Scientist: How can one small protein complement exposed methionines, backbone polar groups and charged arginines all at once? That is the problem at this site on a BrxA/BrxB family bacilliredoxin from Acidobacteriota.

The target is: MSNYPENMVTPMRQELVQAGFMELMNSQQVEQALNQKGLTLLVVNSVCGCAAAGARPGVLHALKEGLKFDHLATVFAGMEKEATSKAREYFEGVSPTSPQAAILENGQLKFLMQRPDFLGRSPEEIASTLKKAYQDLARG

The starting minibinder, of 67 residues, is: NMDFEEFKEEFLESEEYKLDFKDHVKYLEEMGLTPEEIRMIMMFDIEEQYDEYLEREELEEEEEEEQ

The predicted pose of the binder on its target:
């Protein structure tokens, strides 16, 4: 069940939704979204400070710099626990942290940022990390 | 494995938490939350961090058994 009052997390959801992210609310929605063909950016959202100051603005900065994804999706850790757990199954063998940002291609994990990758880093630095991962996918 | 109170005590003293705390409080204050609401959200976040800690410990145990 949800941990936080909905009204307190709504602005955090809207930061991503207003940028085009689809909120995934259950396992079925996660399965449908993450198995789509093409390139998917998935954000595991969180109430924490490094999500607020790092993960969300960093991801948004990367999108403004022109990184193109076929699908933008998000789950909220601590709110949609079923959906978050299902999404993390796509990160097989990786210890869960929040926030996270993942790049999947045709349902396969290609790149993952974990909580330590966001702590103490600026949105610009986070966007640069995503850009490098994005470019490395093109080079194979 | 640490229980929740042991985890909380260690986590609150960690550099990780101290870095996150500053940004967290600033963001919540800018949202207009009261000090009581901020404390509530921050405690729930610590509980979520504990749940993730337990998940990481379980994964480590499984990997050790498979070796």
């Amino acid at each position: 069940m949800s941990n936080y009052p909905e009204n307190m997390v709504t602005p955090m959801r809207q930061e991503l939704v207003q940028a085009g992210f689809m909120e995934l609310m259950n396992s079925q929605q996660v399965e449908q979204a993450l198995n789509q063909k093409g390139l998917t950016l998935l954000v595991v959202n969180s109430v924490c400070g490094c999500a607020a100051a790092g993960a969300r603005p960093g991801v948004l900065h990367a999108l403004k710099e022109g990184l193109k994804f076929d699908h933008l999706a998000t789950v909220f850790a601590g709110m949609e626990k079923e959906a978050t757990s299902k999404a993390r199954e796509y990160f097989e063998g990786v210890s869960p942290t929040s926030p996270q940002a993942a790049i999947l291609e045709n349902g396969q994990l290609k790149f993952l940022m974990q909580r330590p990758d966001f702590l103490g880093r600026s949105p610009e630095e986070i966007a640069s990390t995503l850009k490098k991962a994005y470019q490395d996918l093109a080079r194979g | 494995n640490m229980d929740f109170e042991e985890f909380k005590e260690e986590f609150l003293e960690s550099e990780e938490y101290k870095l996150d705390f500053k940004d967290h409080v600033k963001y919540l204050e800018e949202m207009g939350l009261t000090p009581e609401e901020i404390r509530m959200i921050m405690m729930f976040d610590i509980e979520e961090q504990y749940d993730e800690y337990l998940e990481r410990e379980e994964l480590e145990e499984e990997e050790e058994e498979e070796q």

Colleague: Every structure and outcome here is computed, with no experimental confirmation. Each mutant is compared with the parent, the best design so far. Edits are always in the binder, and the residues they touch belong to the target.

Scientist: Binder Tyr27 lies against Met12 and Ala52 and hydrogen-bonds to Glu15 and Arg56, while binder Phe44 touches Asn3 and Tyr4. Would Y27W/F44L compromise the hold on the target?

Colleague: Yes, the predicted hold loosens, so the parent stays. Trp27 keeps the packing but loses both hydrogen bonds, Leu44 reaches only Tyr4, and binder Ile41 leaves Val47. The missing tyrosine hydroxyl and the reduced packing may both contribute.

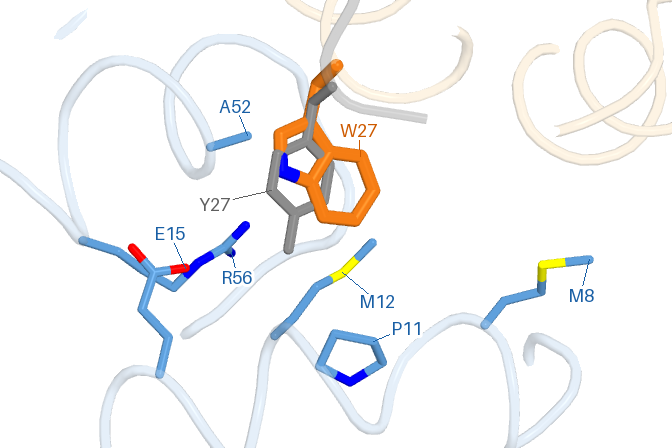
Y27W near target Met12, Glu15, Ala52 and Arg56, with the old side chain gray, the new one orange and target residues blue. These views use one predicted model apiece and draw its polar contacts as dashes; some don't hold up in repeat predictions, and the text doesn't count them.

Scientist: Binder Glu37 touches Met8, and Gln49 grazes Ser98 and Arg115. Binder Glu52 forms a salt bridge with Arg88, contacts Thr97 and hydrogen-bonds to Ser98. Does E37Y/Q49S/E52D make a weaker binder?

Colleague: Yes, far weaker in prediction, and it is dropped. The mutant cannot be placed reliably on the target, so contacts cannot explain why.

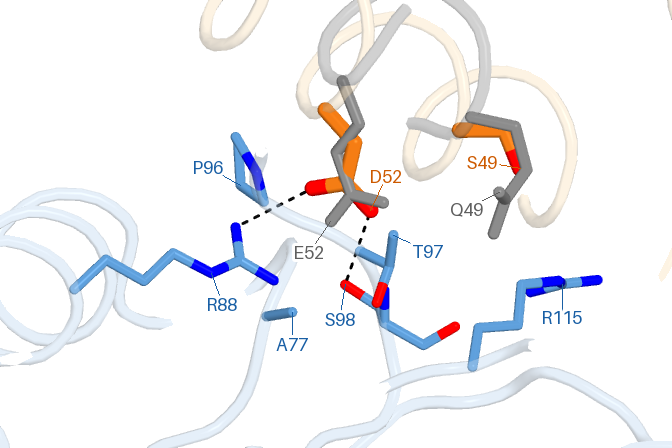
E52D/Q49S with target Arg88, Thr97, Ser98 and Arg115.

Scientist: Binder Ile41 spans Met8 and Val47, while Glu63 only brushes Gly93. How does I41L/E63P affect the thermodynamic favourability of binding?

Colleague: Computed favourability goes down. Leu41 keeps Met8 but loses Val47, and Pro63 makes no lasting contact. Leucine's different branching may fit less well, or proline may disturb the end of the third helix.

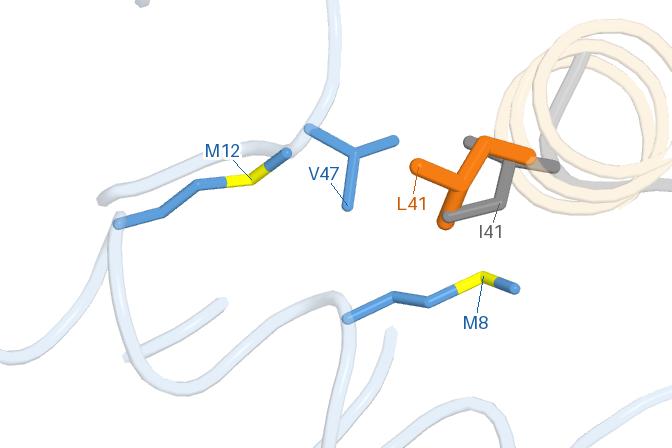
I41L with target Met8, Met12 and Val47.

Scientist: Binder Glu16 and Asp20, on the second helix, both pair with Arg115. The first also touches Leu119, and the second hydrogen-bonds to the backbone of Gly49 and Cys50. Is E16D/D20H/Q49E deleterious?

Colleague: Yes, severely, as modelled. Asp16 keeps its partners and Glu49 gains a salt bridge to Arg115, but His20 loses its salt bridge and both backbone bonds. I infer that a small carboxylate suits this backbone better than a ring does, though the edit isn't isolated.

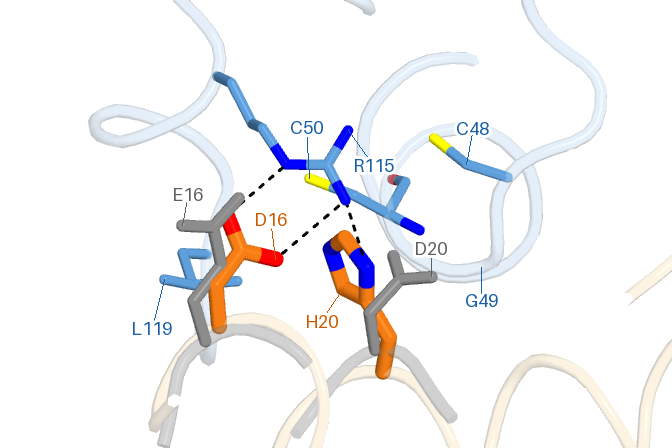
D20H/E16D with target Cys48, Gly49, Cys50, Arg115 and Leu119.

Scientist: Binder Leu33, in a loop, grazes Met8, Glu48 rests on Gly78, and Glu52 engages Arg88 and Ser98. Would you estimate that L33M/E48S/E52Y improves, impairs or maintains binding?

Colleague: It is predicted to impair it greatly. Met33 settles against Met8, but Ser48 leaves Gly78. Tyr52 trades the Arg88 salt bridge for a hydrogen bond and loses Ser98. Disrupting that polar network is a plausible cause.

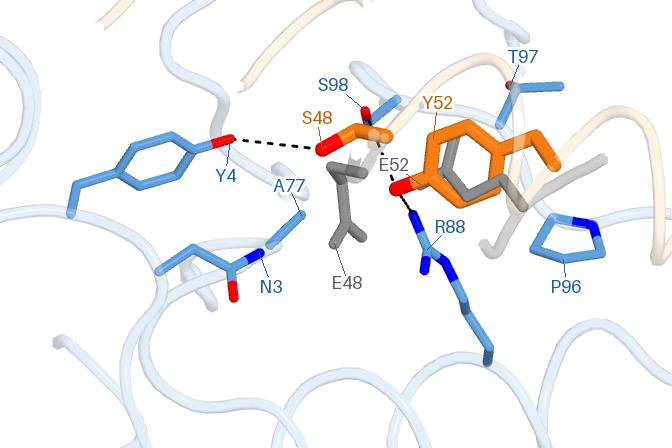
E52Y/E48S with target Asn3, Arg88, Pro96, Thr97 and Ser98.

Scientist: Binder Asp23 lies against Gly49 and Ala53, and Glu48 against Gly78. Would D23F/E48R compromise the hold?

Colleague: Yes, a looser hold is expected. Phe23 keeps the same neighbours. Arg48 gains hydrogen bonds to Ser46 and Ser98 but sits near target Arg115, where repulsion may outweigh them.

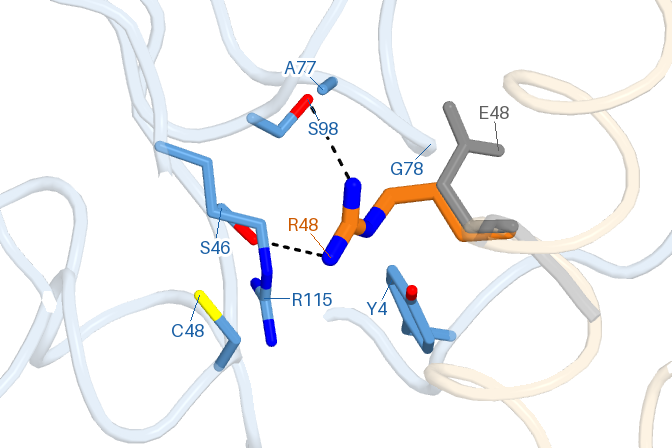
E48R with target Ser46, Gly78, Ser98 and Arg115.

Scientist: Does E16Q/Q49M make a weaker binder? It replaces the glutamate touching Arg115 and Leu119 and the glutamine skimming Ser98 and Arg115.

Colleague: Yes, weaker as computed. Gln16 keeps only a hydrogen bond to Arg115, while Met49 remains marginal. The lost charge pairing and packing probably matter.

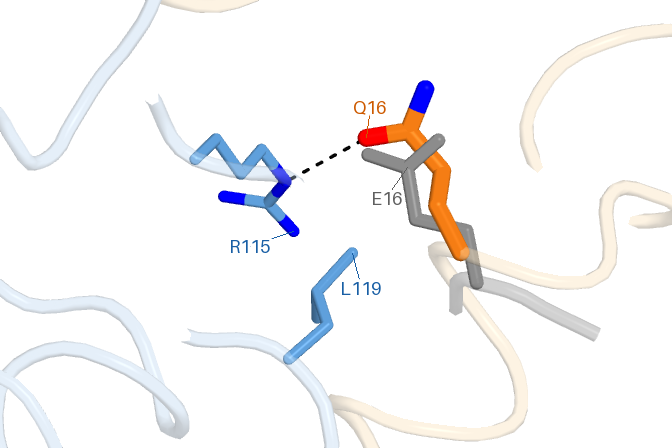
E16Q with target Arg115 and Leu119.

Scientist: Y27W/F44W enlarges both the ring bonded to Glu15 and Arg56 and the ring beside Asn3 and Tyr4. What happens to the favourability of binding?

Colleague: It is predicted to fall. Trp44 covers Tyr4, Pro5 and Met8, but Trp27 touches only Ala52 and Ala53. Both Trp27 mutants lose the tyrosine's hydrogen bonds, suggesting a shared cause.

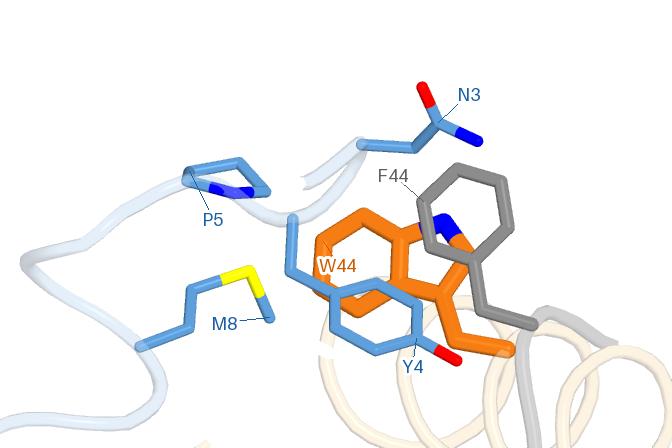
F44W with target Asn3, Tyr4, Pro5 and Met8.

Scientist: Binder Leu12, on the first helix, has no regular partner, and Met40 lies over Pro5 and Met8. Is L12T/M40F deleterious?

Colleague: No, it is predicted to be advantageous and becomes the parent. Phe40 meets the same two residues, and Thr12 stays off the interface. A rigid ring may cover this nonpolar patch better, though an indirect effect of Thr12 remains possible.

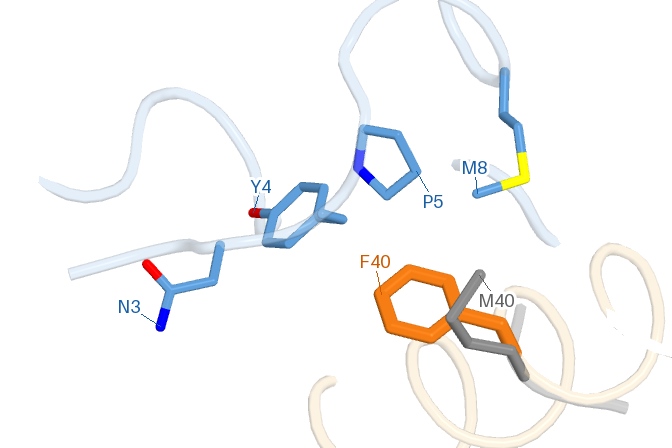
M40F with target Asn3, Tyr4, Pro5 and Met8.

Scientist: E52D/E66N shortens the acid facing Arg88 and Ser98 and replaces a glutamate with no lasting contact. What is your estimate?

Colleague: Predicted binding is about maintained, and the parent stays. Asp52 preserves the salt bridge and Ser98 hydrogen bonds, while Asn66 finds no partner. The shorter acid apparently can suffice, so E52D alone is unlikely to explain the earlier large loss.

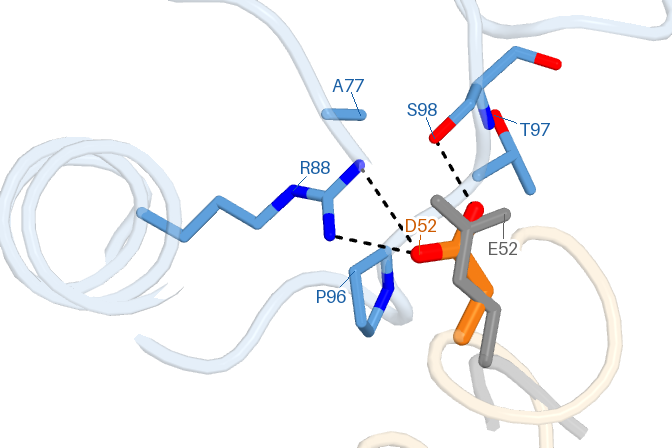
E52D with target Arg88, Thr97 and Ser98.

Scientist: Binder His24 lies along Val47, Cys48 and Gly49, hydrogen-bonding to the Val47 backbone, and binder Met31 touches Pro11. Would H24A/M31Q compromise the hold?

Colleague: Unlikely; the modelled hold tightens, and both edits carry forward. Ala24 only skims Cys48 and Gly49, Gln31 still meets Pro11, and binder Tyr27 loses its bond to Arg56. These contacts don't explain the gain, though a smaller residue might ease crowding against the target loop.

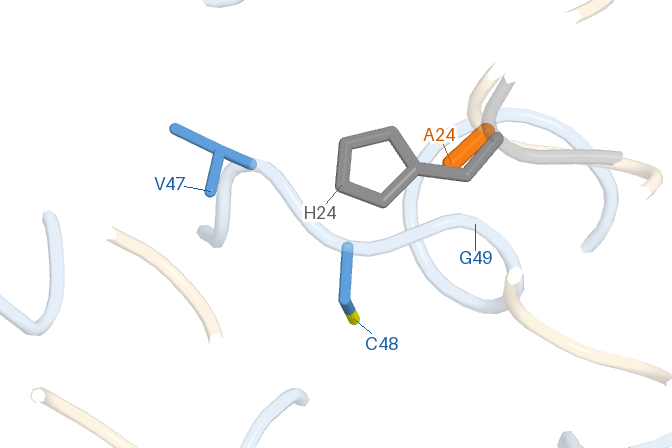
H24A with target Val47, Cys48 and Gly49.

Scientist: Binder Leu33 now rests on Met8, Met42 has no consistent contact, and Leu59 grazes Val94, Ser95 and Pro96. Does L33M/M42L/L59M make a weaker binder?

Colleague: No, a stronger one in prediction, and it is the new parent. Met33 keeps Met8, Leu42 stays clear, and Met59 settles against Gly93 and Ser95. Methionine's longer, flexible chain may reach that loop better, but the three edits share the credit.

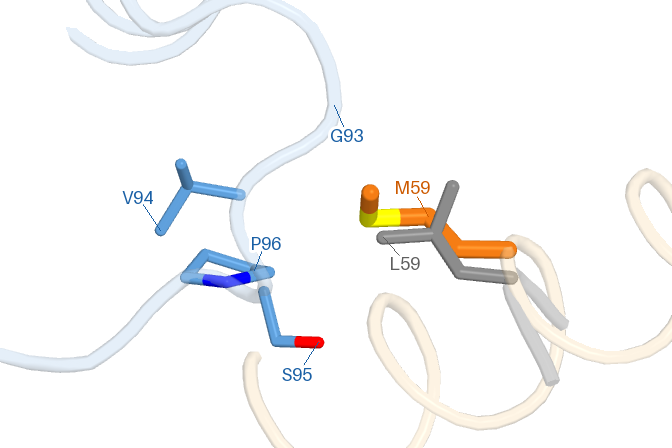
L59M with target Gly93, Val94, Ser95 and Pro96.

Scientist: In this parent, Phe40 covers Tyr4, Pro5 and Met8; Phe44 now meets Val47, Gly78 and Met79; and Glu48 touches Ala77 and Gly78. How does F40L/F44M/E48Q affect favourability?

Colleague: It is essentially unaffected as computed, so the parent remains. Leu40 keeps only Met8, Gln48 loosens, and binder Asp51 loses its salt bridge to Lys81. Met44 shifts onto target Ser2 through Pro5, which may compensate.

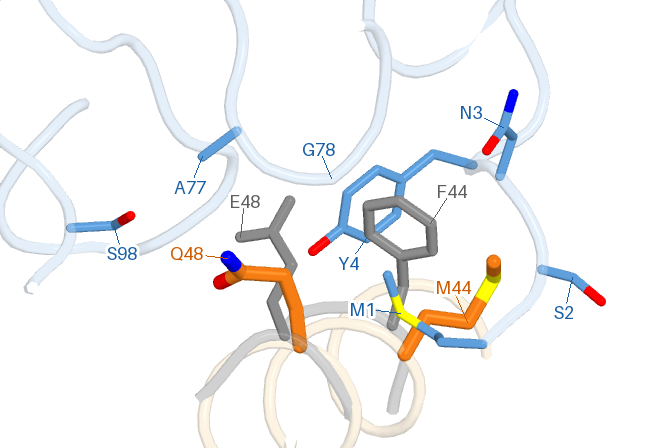
F44M/E48Q with target Ser2, Asn3, Tyr4, Ala77 and Gly78.

Scientist: Binder Asp45 sits against Val47 and Cys48, and Gln49 still hardly reaches Ser98 and Arg115. Is D45I/Q49W deleterious?

Colleague: Yes, according to the prediction. Ile45 keeps the same neighbours and Trp49 leans on Arg115, which loses its packing with binder Glu16 and its salt bridge with binder Asp20. The bulky ring may displace the arginine from better partners.

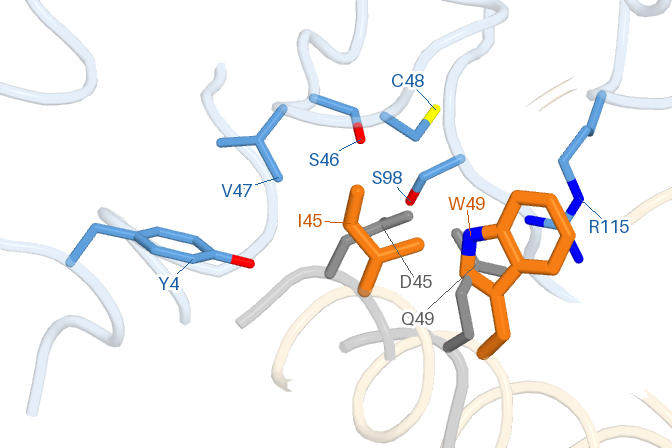
D45I/Q49W with target Val47, Cys48, Ser98 and Arg115.

Scientist: Binder Glu37, Phe40 and Ile41 surround Met8, with the ring also on Tyr4 and Pro5 and the isoleucine on Val47. Does E37L/F40Y/I41M improve, impair or maintain binding?

Colleague: It is expected to roughly maintain it and isn't adopted. Leu37 picks up Tyr4 as Tyr40 releases it, and Met41 reaches both Met8 and Val47. The patch seems to tolerate different ways of covering it.

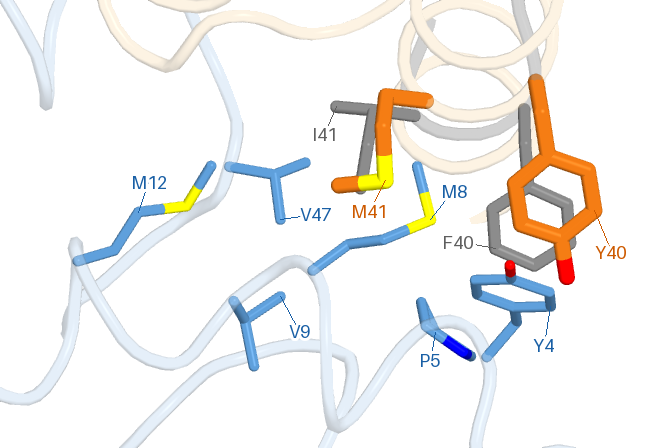
I41M/F40Y with target Tyr4, Pro5, Met8 and Val47.

Scientist: Binder Met33 and Glu37 both touch Met8. Would M33W/E37W compromise the hold?

Colleague: Yes, the computed hold weakens. Both tryptophans meet Met8 and Trp33 adds Asn7, but binder Phe40 loses Tyr4 and Met8, and binder Phe44 loses Val47. Two large rings probably crowd out existing packing.

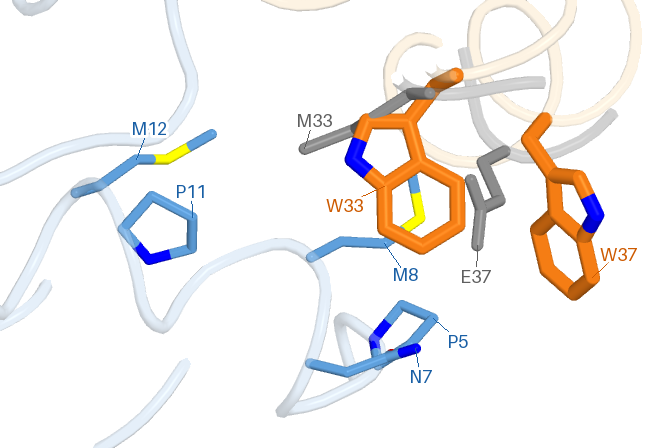
M33W/E37W with target Pro5, Asn7, Met8 and Pro11.

Scientist: Binder Glu16 still engages Arg115 and Leu119, and Glu52 engages Arg88, Thr97 and Ser98. Does E16N/E52D make a weaker binder?

Colleague: Yes, a far weaker one is predicted. Asn16 keeps Leu119 but loses Arg115. Asp52 holds Arg88 but trades Thr97 and Ser98 for Pro96, and binder Phe44 shifts onto Tyr4. Since E52D is tolerated in another mutant, I suspect Asn16 or the combination.

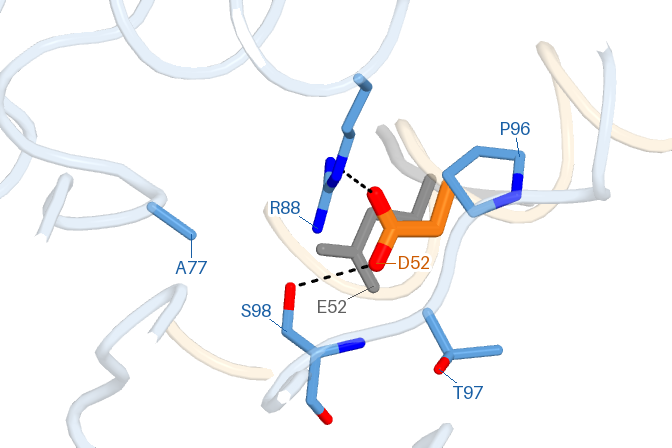
E52D with target Arg88, Pro96, Thr97 and Ser98.

Scientist: Which design is best overall?

Colleague: The one carrying L12T/H24A/M31Q/L33M/M40F/M42L/L59M. Its predicted binding is far better than the starting design's, and its interface is modelled with confidence.

Its sequence is: NMDFEEFKEEFTESEEYKLDFKDAVKYLEEQGMTPEEIRFILMFDIEEQYDEYLEREEMEEEEEEEQ

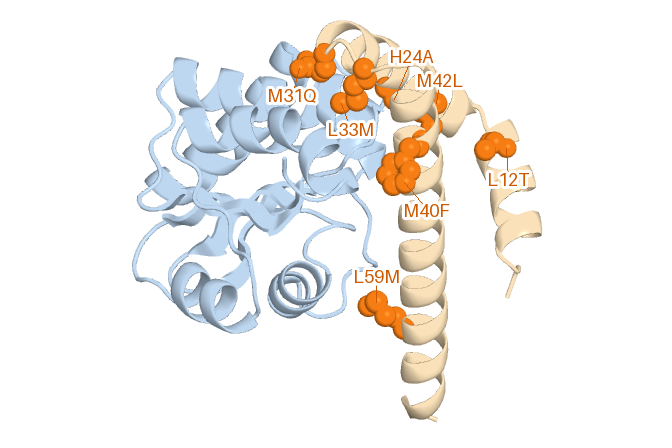
The final complex, with the target pale blue, the binder pale orange and side chains that differ from the start as orange spheres.

Scientist: So what does this target want from a binder?

Colleague: The predictions favour acids facing its arginines: binder Glu16 and Asp20 at Arg115, with Asp20 also bonding to the Gly49 and Cys50 backbone, and an acid at binder position 52 reaching both Arg88 and Ser98. They favour Tyr27 bonded to target Glu15, and nonpolar cover for target Met8 and Val47 from binder Met33, Phe40, Ile41 and Phe44, with some latitude in shape. A small Ala24 and a flexible Met59 in the binder accompany gains, although grouped edits leave each contribution uncertain.

They disfavour removing the charge at binder positions 16, 20 or 52, placing a cation or a bulky ring beside target Arg115, putting tryptophan at binder position 27, and crowding target Met8 with a pair of tryptophans. An added contact seems to help little if it displaces those already there.